Designing a nanobody against a bacterial DUF2383 domain-containing protein

The target is a bacterial DUF2383 domain-containing protein: MSSGDQSSGRETTLVDNEVYNLITTISSKLEGLAAYRKYEQDGQANDPIWRELRQQDEQAVRRLMQQLEQFAQQGKLQAR

The starting nanobody, numbered sequentially along its chain, is: QVQLVESGGGSVQPGGSLRLSCVVSGYISSIDLMGWFRQVPGKGLEWVSGISYREGYIYYADSVKGRFTISQDNAKNTVYLQMNSLKPEDTAMYYCAAIVIRRELPFVIIYWGKGTQVTVSS

All structures and binding outcomes here are a computer model's predictions, not measurements.

The first design makes two substitutions in the binder's CDR3, Ile101Ser and Tyr111Asn, and the predicted effect is negative. In the starting nanobody, Ile101 rests on the target's helical residues Ile23 and Thr24, and Tyr111 lies against target Thr12 on a strand. The variant cannot be placed reliably, and the loss cannot be divided between its substitutions. The starting sequence remains the incumbent, the best design so far and the one to be edited next.

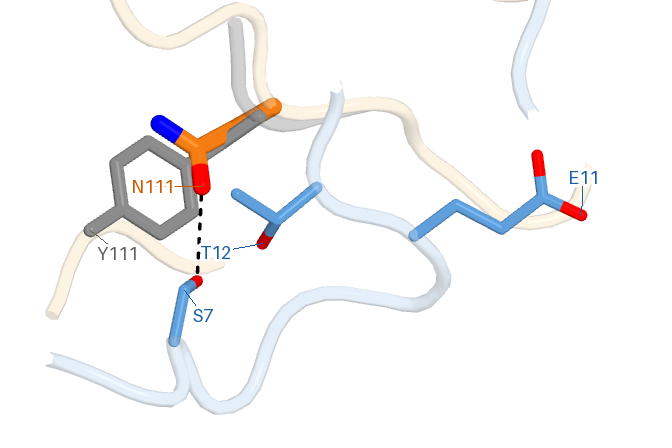
Tyr111Asn near target Glu11 and Thr12, with the old side chain in gray, the new one in orange and target residues in blue. Only one of the repeated predictions is pictured each time, with dashes for its possible hydrogen bonds; only those that persist from model to model count as bonds in the text.

Ile110Asp, also in CDR3, is predicted to diminish binding sharply. Ile110 forms a backbone hydrogen bond with target Thr13 and nestles against target Val15 and Leu77. With aspartate, no dependable binding mode emerges, probably because a charge is costly to bury among these hydrophobic neighbors.

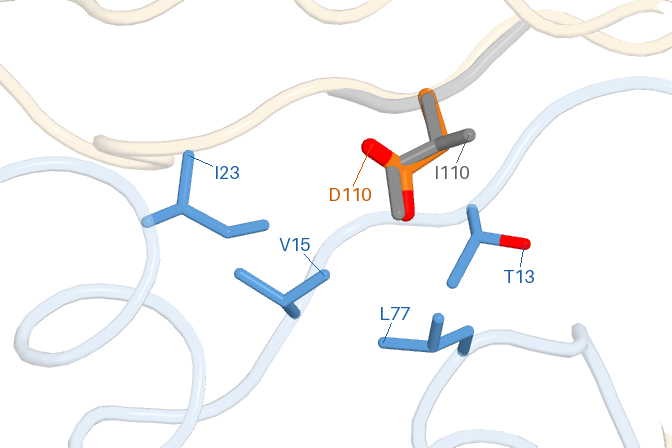
Ile110Asp, overlaid on the earlier pose, with target Thr13, Val15, Ile23 and Leu77.

The CDR3 substitution Phe107Gly comes out behind in the prediction. Phenylalanine leans on target Leu14, whereas glycine only grazes target Tyr20. The binder's Pro106 also loses contact with Tyr20, and its Trp112 loses a hydrogen bond to the backbone of target Leu77. Removing the side chain may both sacrifice packing and loosen the loop.

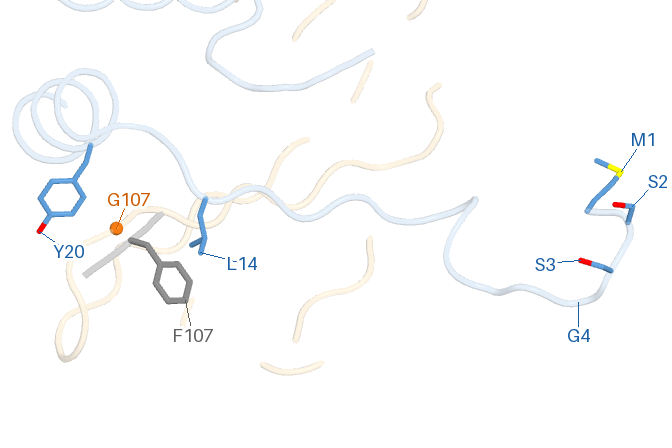
Phe107Gly with target Leu14, Tyr20 and the target's N-terminal residues.

Pairing Phe107His with Ile109Thr has a negative predicted effect. Both original CDR3 side chains touch target Leu14, and both replacements are more polar. Poorer hydrophobic cover for that leucine is a plausible cause, but the modelled complex is too uncertain to show this, and neither substitution can be singled out.

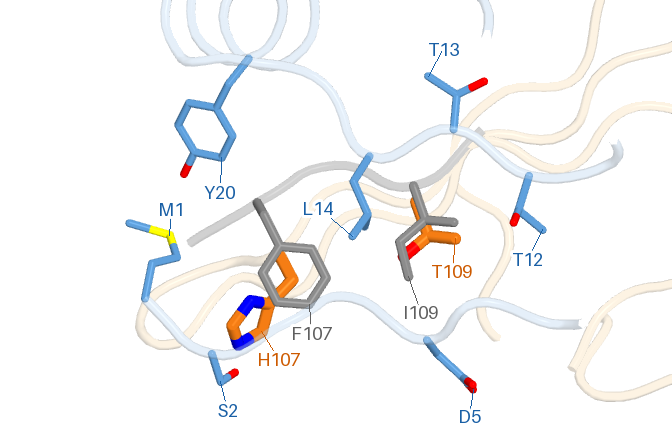
Phe107His and Ile109Thr, overlaid on the earlier pose, with target Thr12, Thr13, Leu14 and Tyr20.

In CDR2, Tyr57Asn is predicted to diminish binding. Tyrosine lies across target Leu30 and Leu33. Asparagine keeps the Leu30 contact and adds hydrogen bonds to that residue's backbone and to target Arg37, but gives up Leu33. Farther away, binder Val108 and Trp112 lose hydrogen bonds to the backbones of target Val15 and Leu77, respectively. The new polar contacts apparently do not repay these losses.

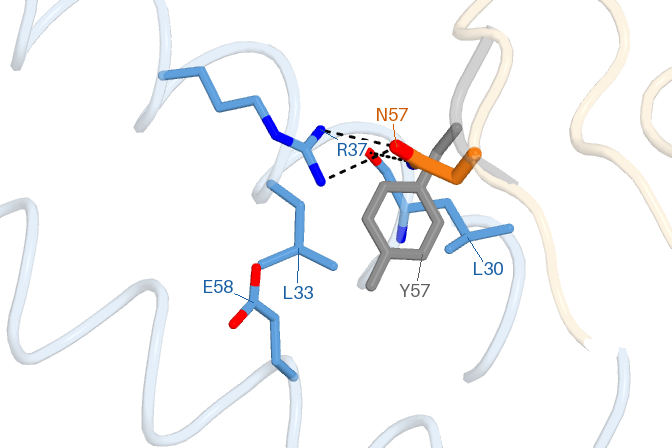
Tyr57Asn with target Leu30, Leu33, Arg37 and Glu58.

A design carrying Ile99Tyr in CDR3 comes out far behind in the prediction. Ile99 meets target Ile23, one aliphatic side chain against another. The tyrosine variant finds no convincing placement, which suggests that the site has little room for a large ring with a polar tip.

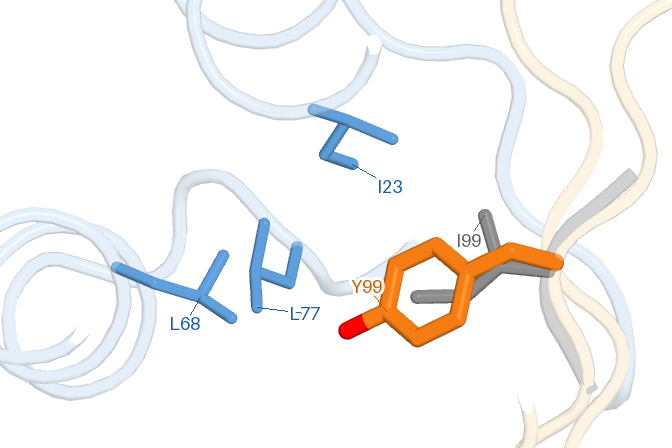
Ile99Tyr, overlaid on the earlier pose, with target Ile23, Leu68 and Leu77.

Ile109Phe, in CDR3, is predicted to boost binding. Isoleucine reaches only target Leu14, while phenylalanine spans Thr12 and Leu14. Residues two apart on a strand face the same way, so a broad ring seems well suited to covering both. Elsewhere, the binder's gains include a salt bridge from Arg103 to target Glu31 and a hydrogen bond from Tyr57 to the backbone of target Leu33, although Trp47 parts from target Leu68. This design becomes the incumbent.

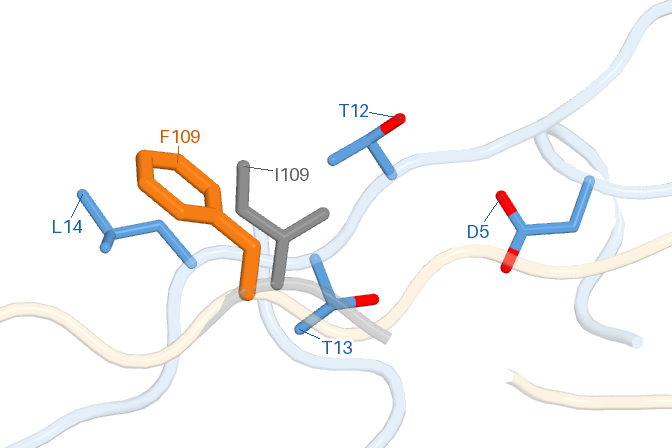
Ile109Phe with target Asp5, Thr12, Thr13 and Leu14.

For Ile110Thr, the predicted effect is strongly negative. Threonine is branched like isoleucine but smaller and more polar, and the variant has no trustworthy pose. Branching alone appears insufficient to preserve the contacts with target Val15 and Leu77.

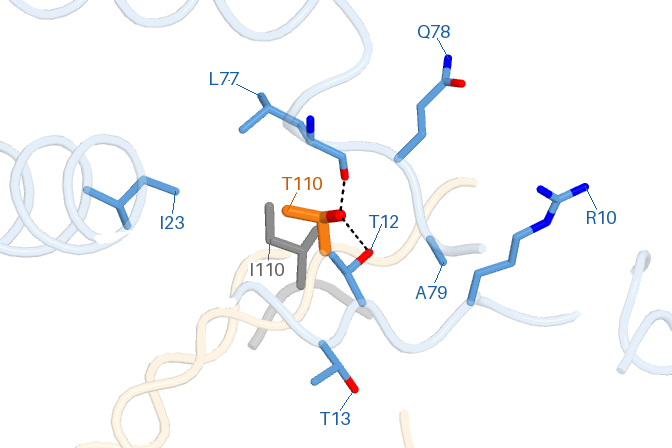
Ile110Thr with target residues including Thr13, Ile23 and Leu77.

Together, Phe109Leu and Ile110Ser fall far behind the incumbent in the prediction. They remove the ring over target Thr12 and Leu14 and the hydrophobic side chain beside target Val15 and Leu77, leaving the binding mode unresolved. The earlier results at position 110 make serine the likelier cause, though this pair cannot establish that.

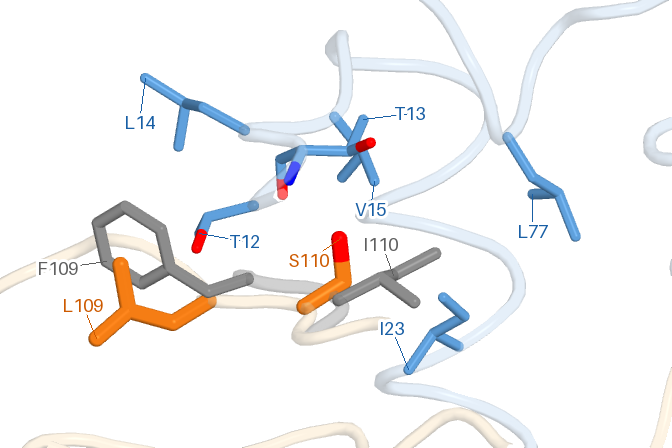
Phe109Leu and Ile110Ser, overlaid on the earlier pose, with target Thr12, Leu14, Val15 and Leu77.

Phe107Glu comes out ahead in the prediction. Glutamate keeps the contact with target Leu14 that glycine lost, presumably through its methylene groups, so an aromatic ring is not required here. No new interaction appears, and binder Lys114 loses touch with target Ser8, so the contacts do not explain the gain. Glu107 joins Phe109 in the incumbent.

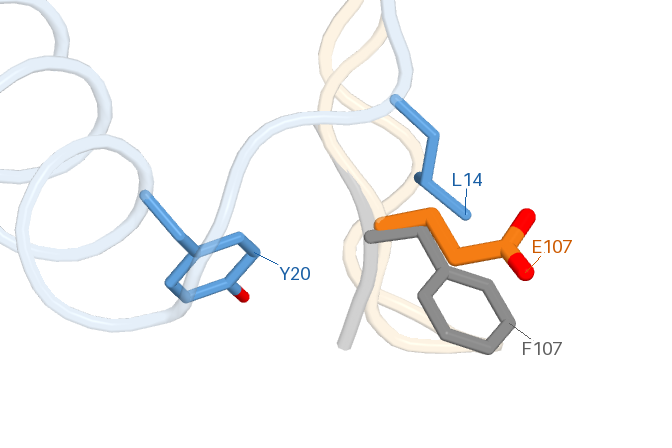
Phe107Glu with target Leu14 and Tyr20.

Combining Glu55Asp in CDR2 with Tyr111Arg in CDR3 is predicted to diminish binding. Glu55 touches target Leu30 and sits near the like-charged target Glu31, while the shorter aspartate lies against Glu31 and Ala34, still carrying its negative charge. Arg111 retains tyrosine's contact with target Thr12. Binder Tyr57 loses its hydrogen bond to target Leu33, and binder Tyr59 separates from Leu30. Either substitution could be responsible.

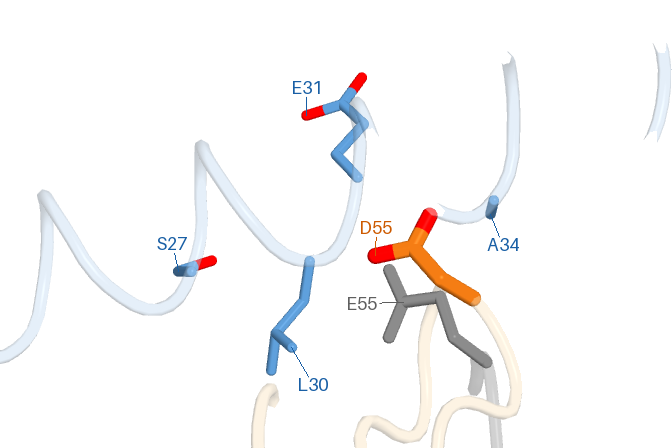
Glu55Asp with target Ser27, Leu30, Glu31 and Ala34.

Tried alone, Ile101Ser has a large negative predicted effect. Isoleucine's contacts with target Ile23 and Thr24 disappear, and serine merely brushes target Ser27. Several CDR2 contacts shift as well. Separated from its earlier partner, Tyr111Asn, this substitution suggests that the target helix needs hydrophobic bulk opposite it at position 101.

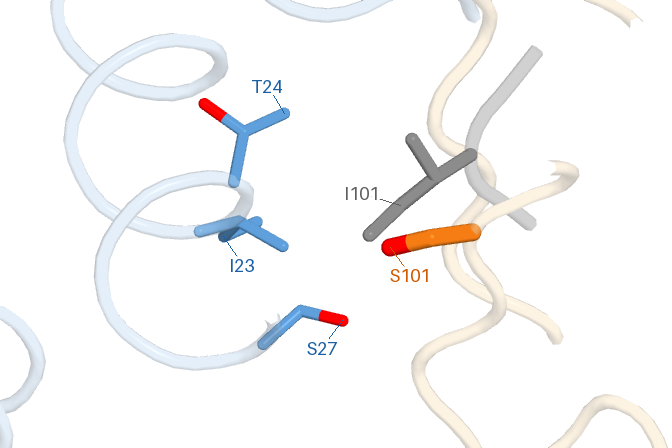
Ile101Ser with target Ile23, Thr24 and Ser27.

In CDR1, the predicted effect of Leu33Phe is positive. The binder's leucine scarcely reaches target Ile23 and Leu30, whereas phenylalanine settles against target Ser27 and Leu30. The larger side chain probably fills a gap beside the helix, outweighing the loss of binder Tyr57's hydrogen bond to the target backbone. Phe33 is carried forward with Glu107 and Phe109.

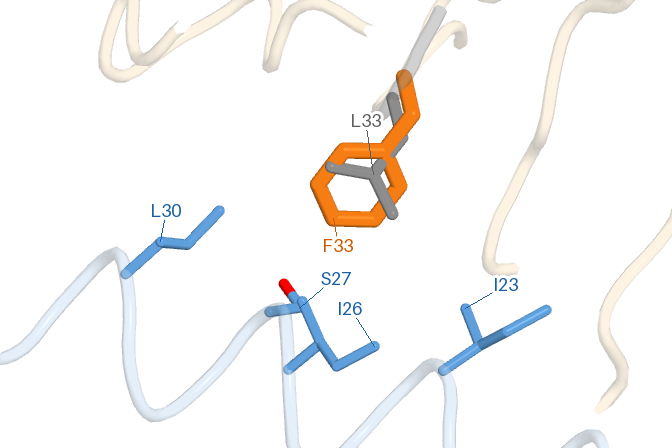
Binder Leu33Phe with target Ile23, Ile26, Ser27 and Leu30.

Ile110Gln is predicted to diminish binding greatly. Glutamine is longer than the other replacements tried here, yet it too yields no reliable complex. Charged, small polar and long polar residues have all fared badly, consistent with a need for a nonpolar partner for target Val15 and Leu77.

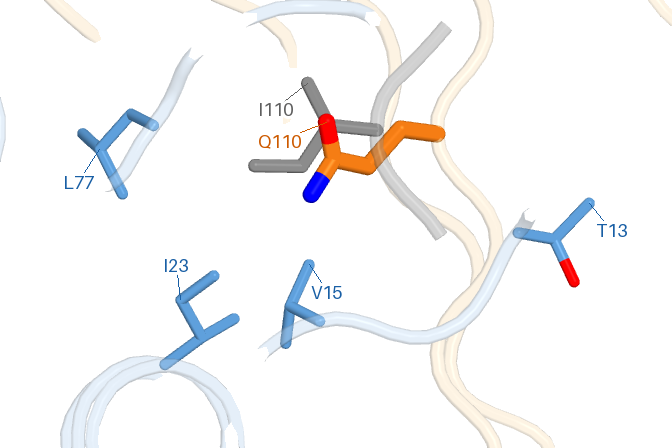
Ile110Gln with target Thr13, Val15, Ile23 and Leu77.

With Tyr111Glu, predicted binding is essentially unchanged. Glutamate stays against target Thr12, as tyrosine did, and adds a hydrogen bond to it, while binder Phe33 picks up target Ile23 and Ile26. The ring at position 111 thus seems dispensable, but the added contacts bring no clear benefit, and the incumbent keeps tyrosine.

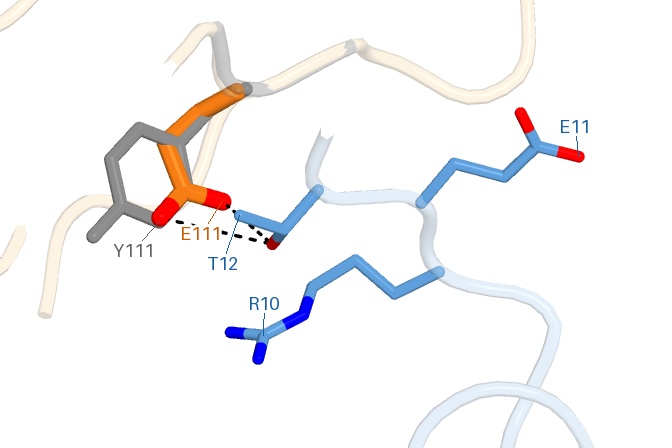
Tyr111Glu with target Arg10, Glu11 and Thr12.

Glu55Gln comes out about level in the prediction. The neutral amide removes the like-charge pairing with target Glu31, but it only skims target Leu30, Glu31 and Ala34, where glutamate makes firmer contact with the first two. Reduced repulsion may be offset by looser packing, or the repulsion may matter little. Glu55 stays.

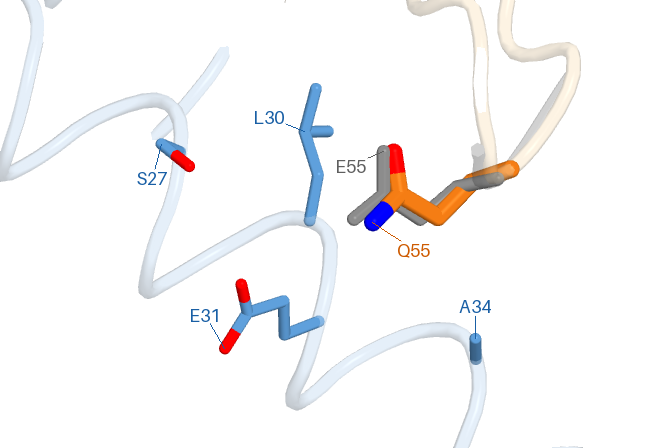
Glu55Gln with target Ser27, Leu30, Glu31 and Ala34.

Tyr57Phe in CDR2 and Pro106Arg in CDR3 are together predicted to boost binding. In the incumbent, Tyr57 touches only target Leu30, while phenylalanine extends along target Leu30, Leu33, Ala34 and Arg37. Arg106 preserves proline's contact with target Tyr20 and adds a hydrogen bond to target Asn21. Binder Arg103 also trades a hydrogen bond with target Ser27 for one with the backbone of target Thr24. Broader ring packing and the new polar contact could each contribute, but their shares are unknown. Both substitutions enter the incumbent.

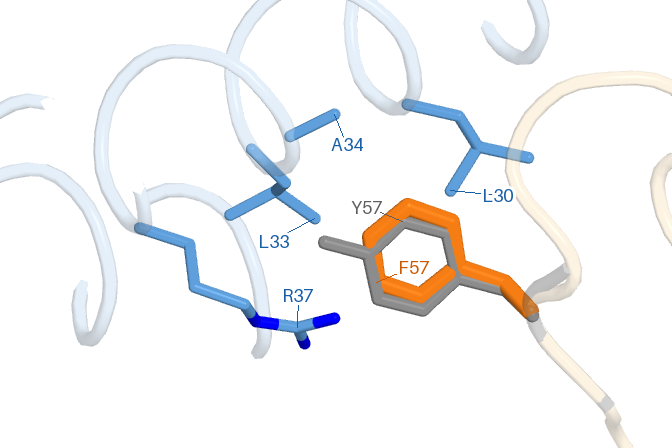
Tyr57Phe with target Leu30, Leu33, Ala34 and Arg37.

The design with Ile101Gln and Glu107Ser comes out behind in the prediction. Gln101 keeps target Thr24 and hydrogen bonds to target Ser27, but loses target Ile23. Ser107 makes only glancing contact with target Leu14 and Tyr20. Binder Arg103 swaps its hydrogen bonds to target Thr24 and Ser28 for a salt bridge with target Glu31. Each substitution thins a hydrophobic contact, so either could account for the decline, and neither is kept.

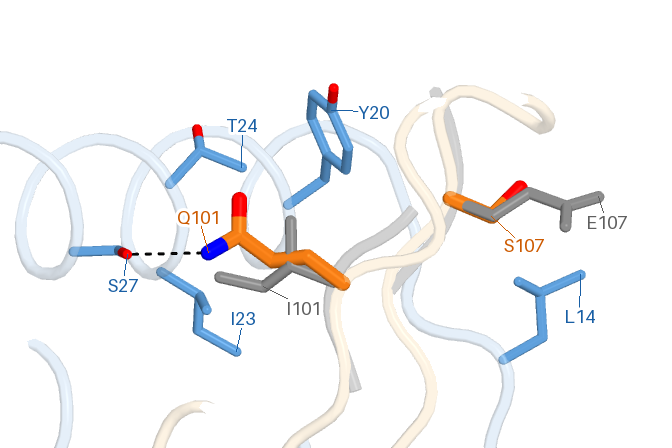
Ile101Gln and Glu107Ser with target Leu14, Tyr20, Ile23, Thr24 and Ser27.

The best design overall carries Leu33Phe, Tyr57Phe, Pro106Arg, Phe107Glu and Ile109Phe. It comes out far ahead of the starting nanobody in the prediction, with a confidently modelled interface. Its sequence is: QVQLVESGGGSVQPGGSLRLSCVVSGYISSIDFMGWFRQVPGKGLEWVSGISYREGFIYYADSVKGRFTISQDNAKNTVYLQMNSLKPEDTAMYYCAAIVIRRELREVFIYWGKGTQVTVSS

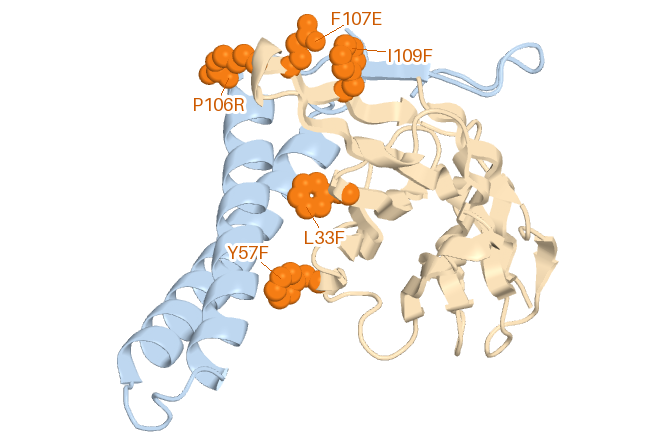
The whole complex, with the target in pale blue, the binder in pale orange and the side chains that differ from the start as orange spheres.

Against this target, the predictions favor a CDR3 that runs alongside target residues Glu11 to Val15, held by backbone hydrogen bonds from binder Val108, Ile110 and the adjoining framework residue Trp112. They favor keeping three binder isoleucines: Ile110 against target Val15 and Leu77, and Ile99 and Ile101 against target Ile23. The binder's framework residues Phe37, Leu45 and Trp47 cover a further patch that includes target Met65, Ala72 and Leu77, although no substitution probes them.

Around this core, the predictions favor phenylalanine at binder position 109, over target Thr12 and Leu14, and at position 33, against target Ser27 and Leu30. Binder Phe57 and Arg106 are favored as a pair. Position 107 does best with glutamate, which still reaches target Leu14, while glutamine at 55 and glutamate at 111 are tolerated without gain.

The predictions argue against polar residues at binder position 110, tyrosine at 99, serine at 101, glycine at 107 and asparagine at 57. More generally, they favor extending hydrophobic contact where there is room, and give no support to trading that contact for a hydrogen bond.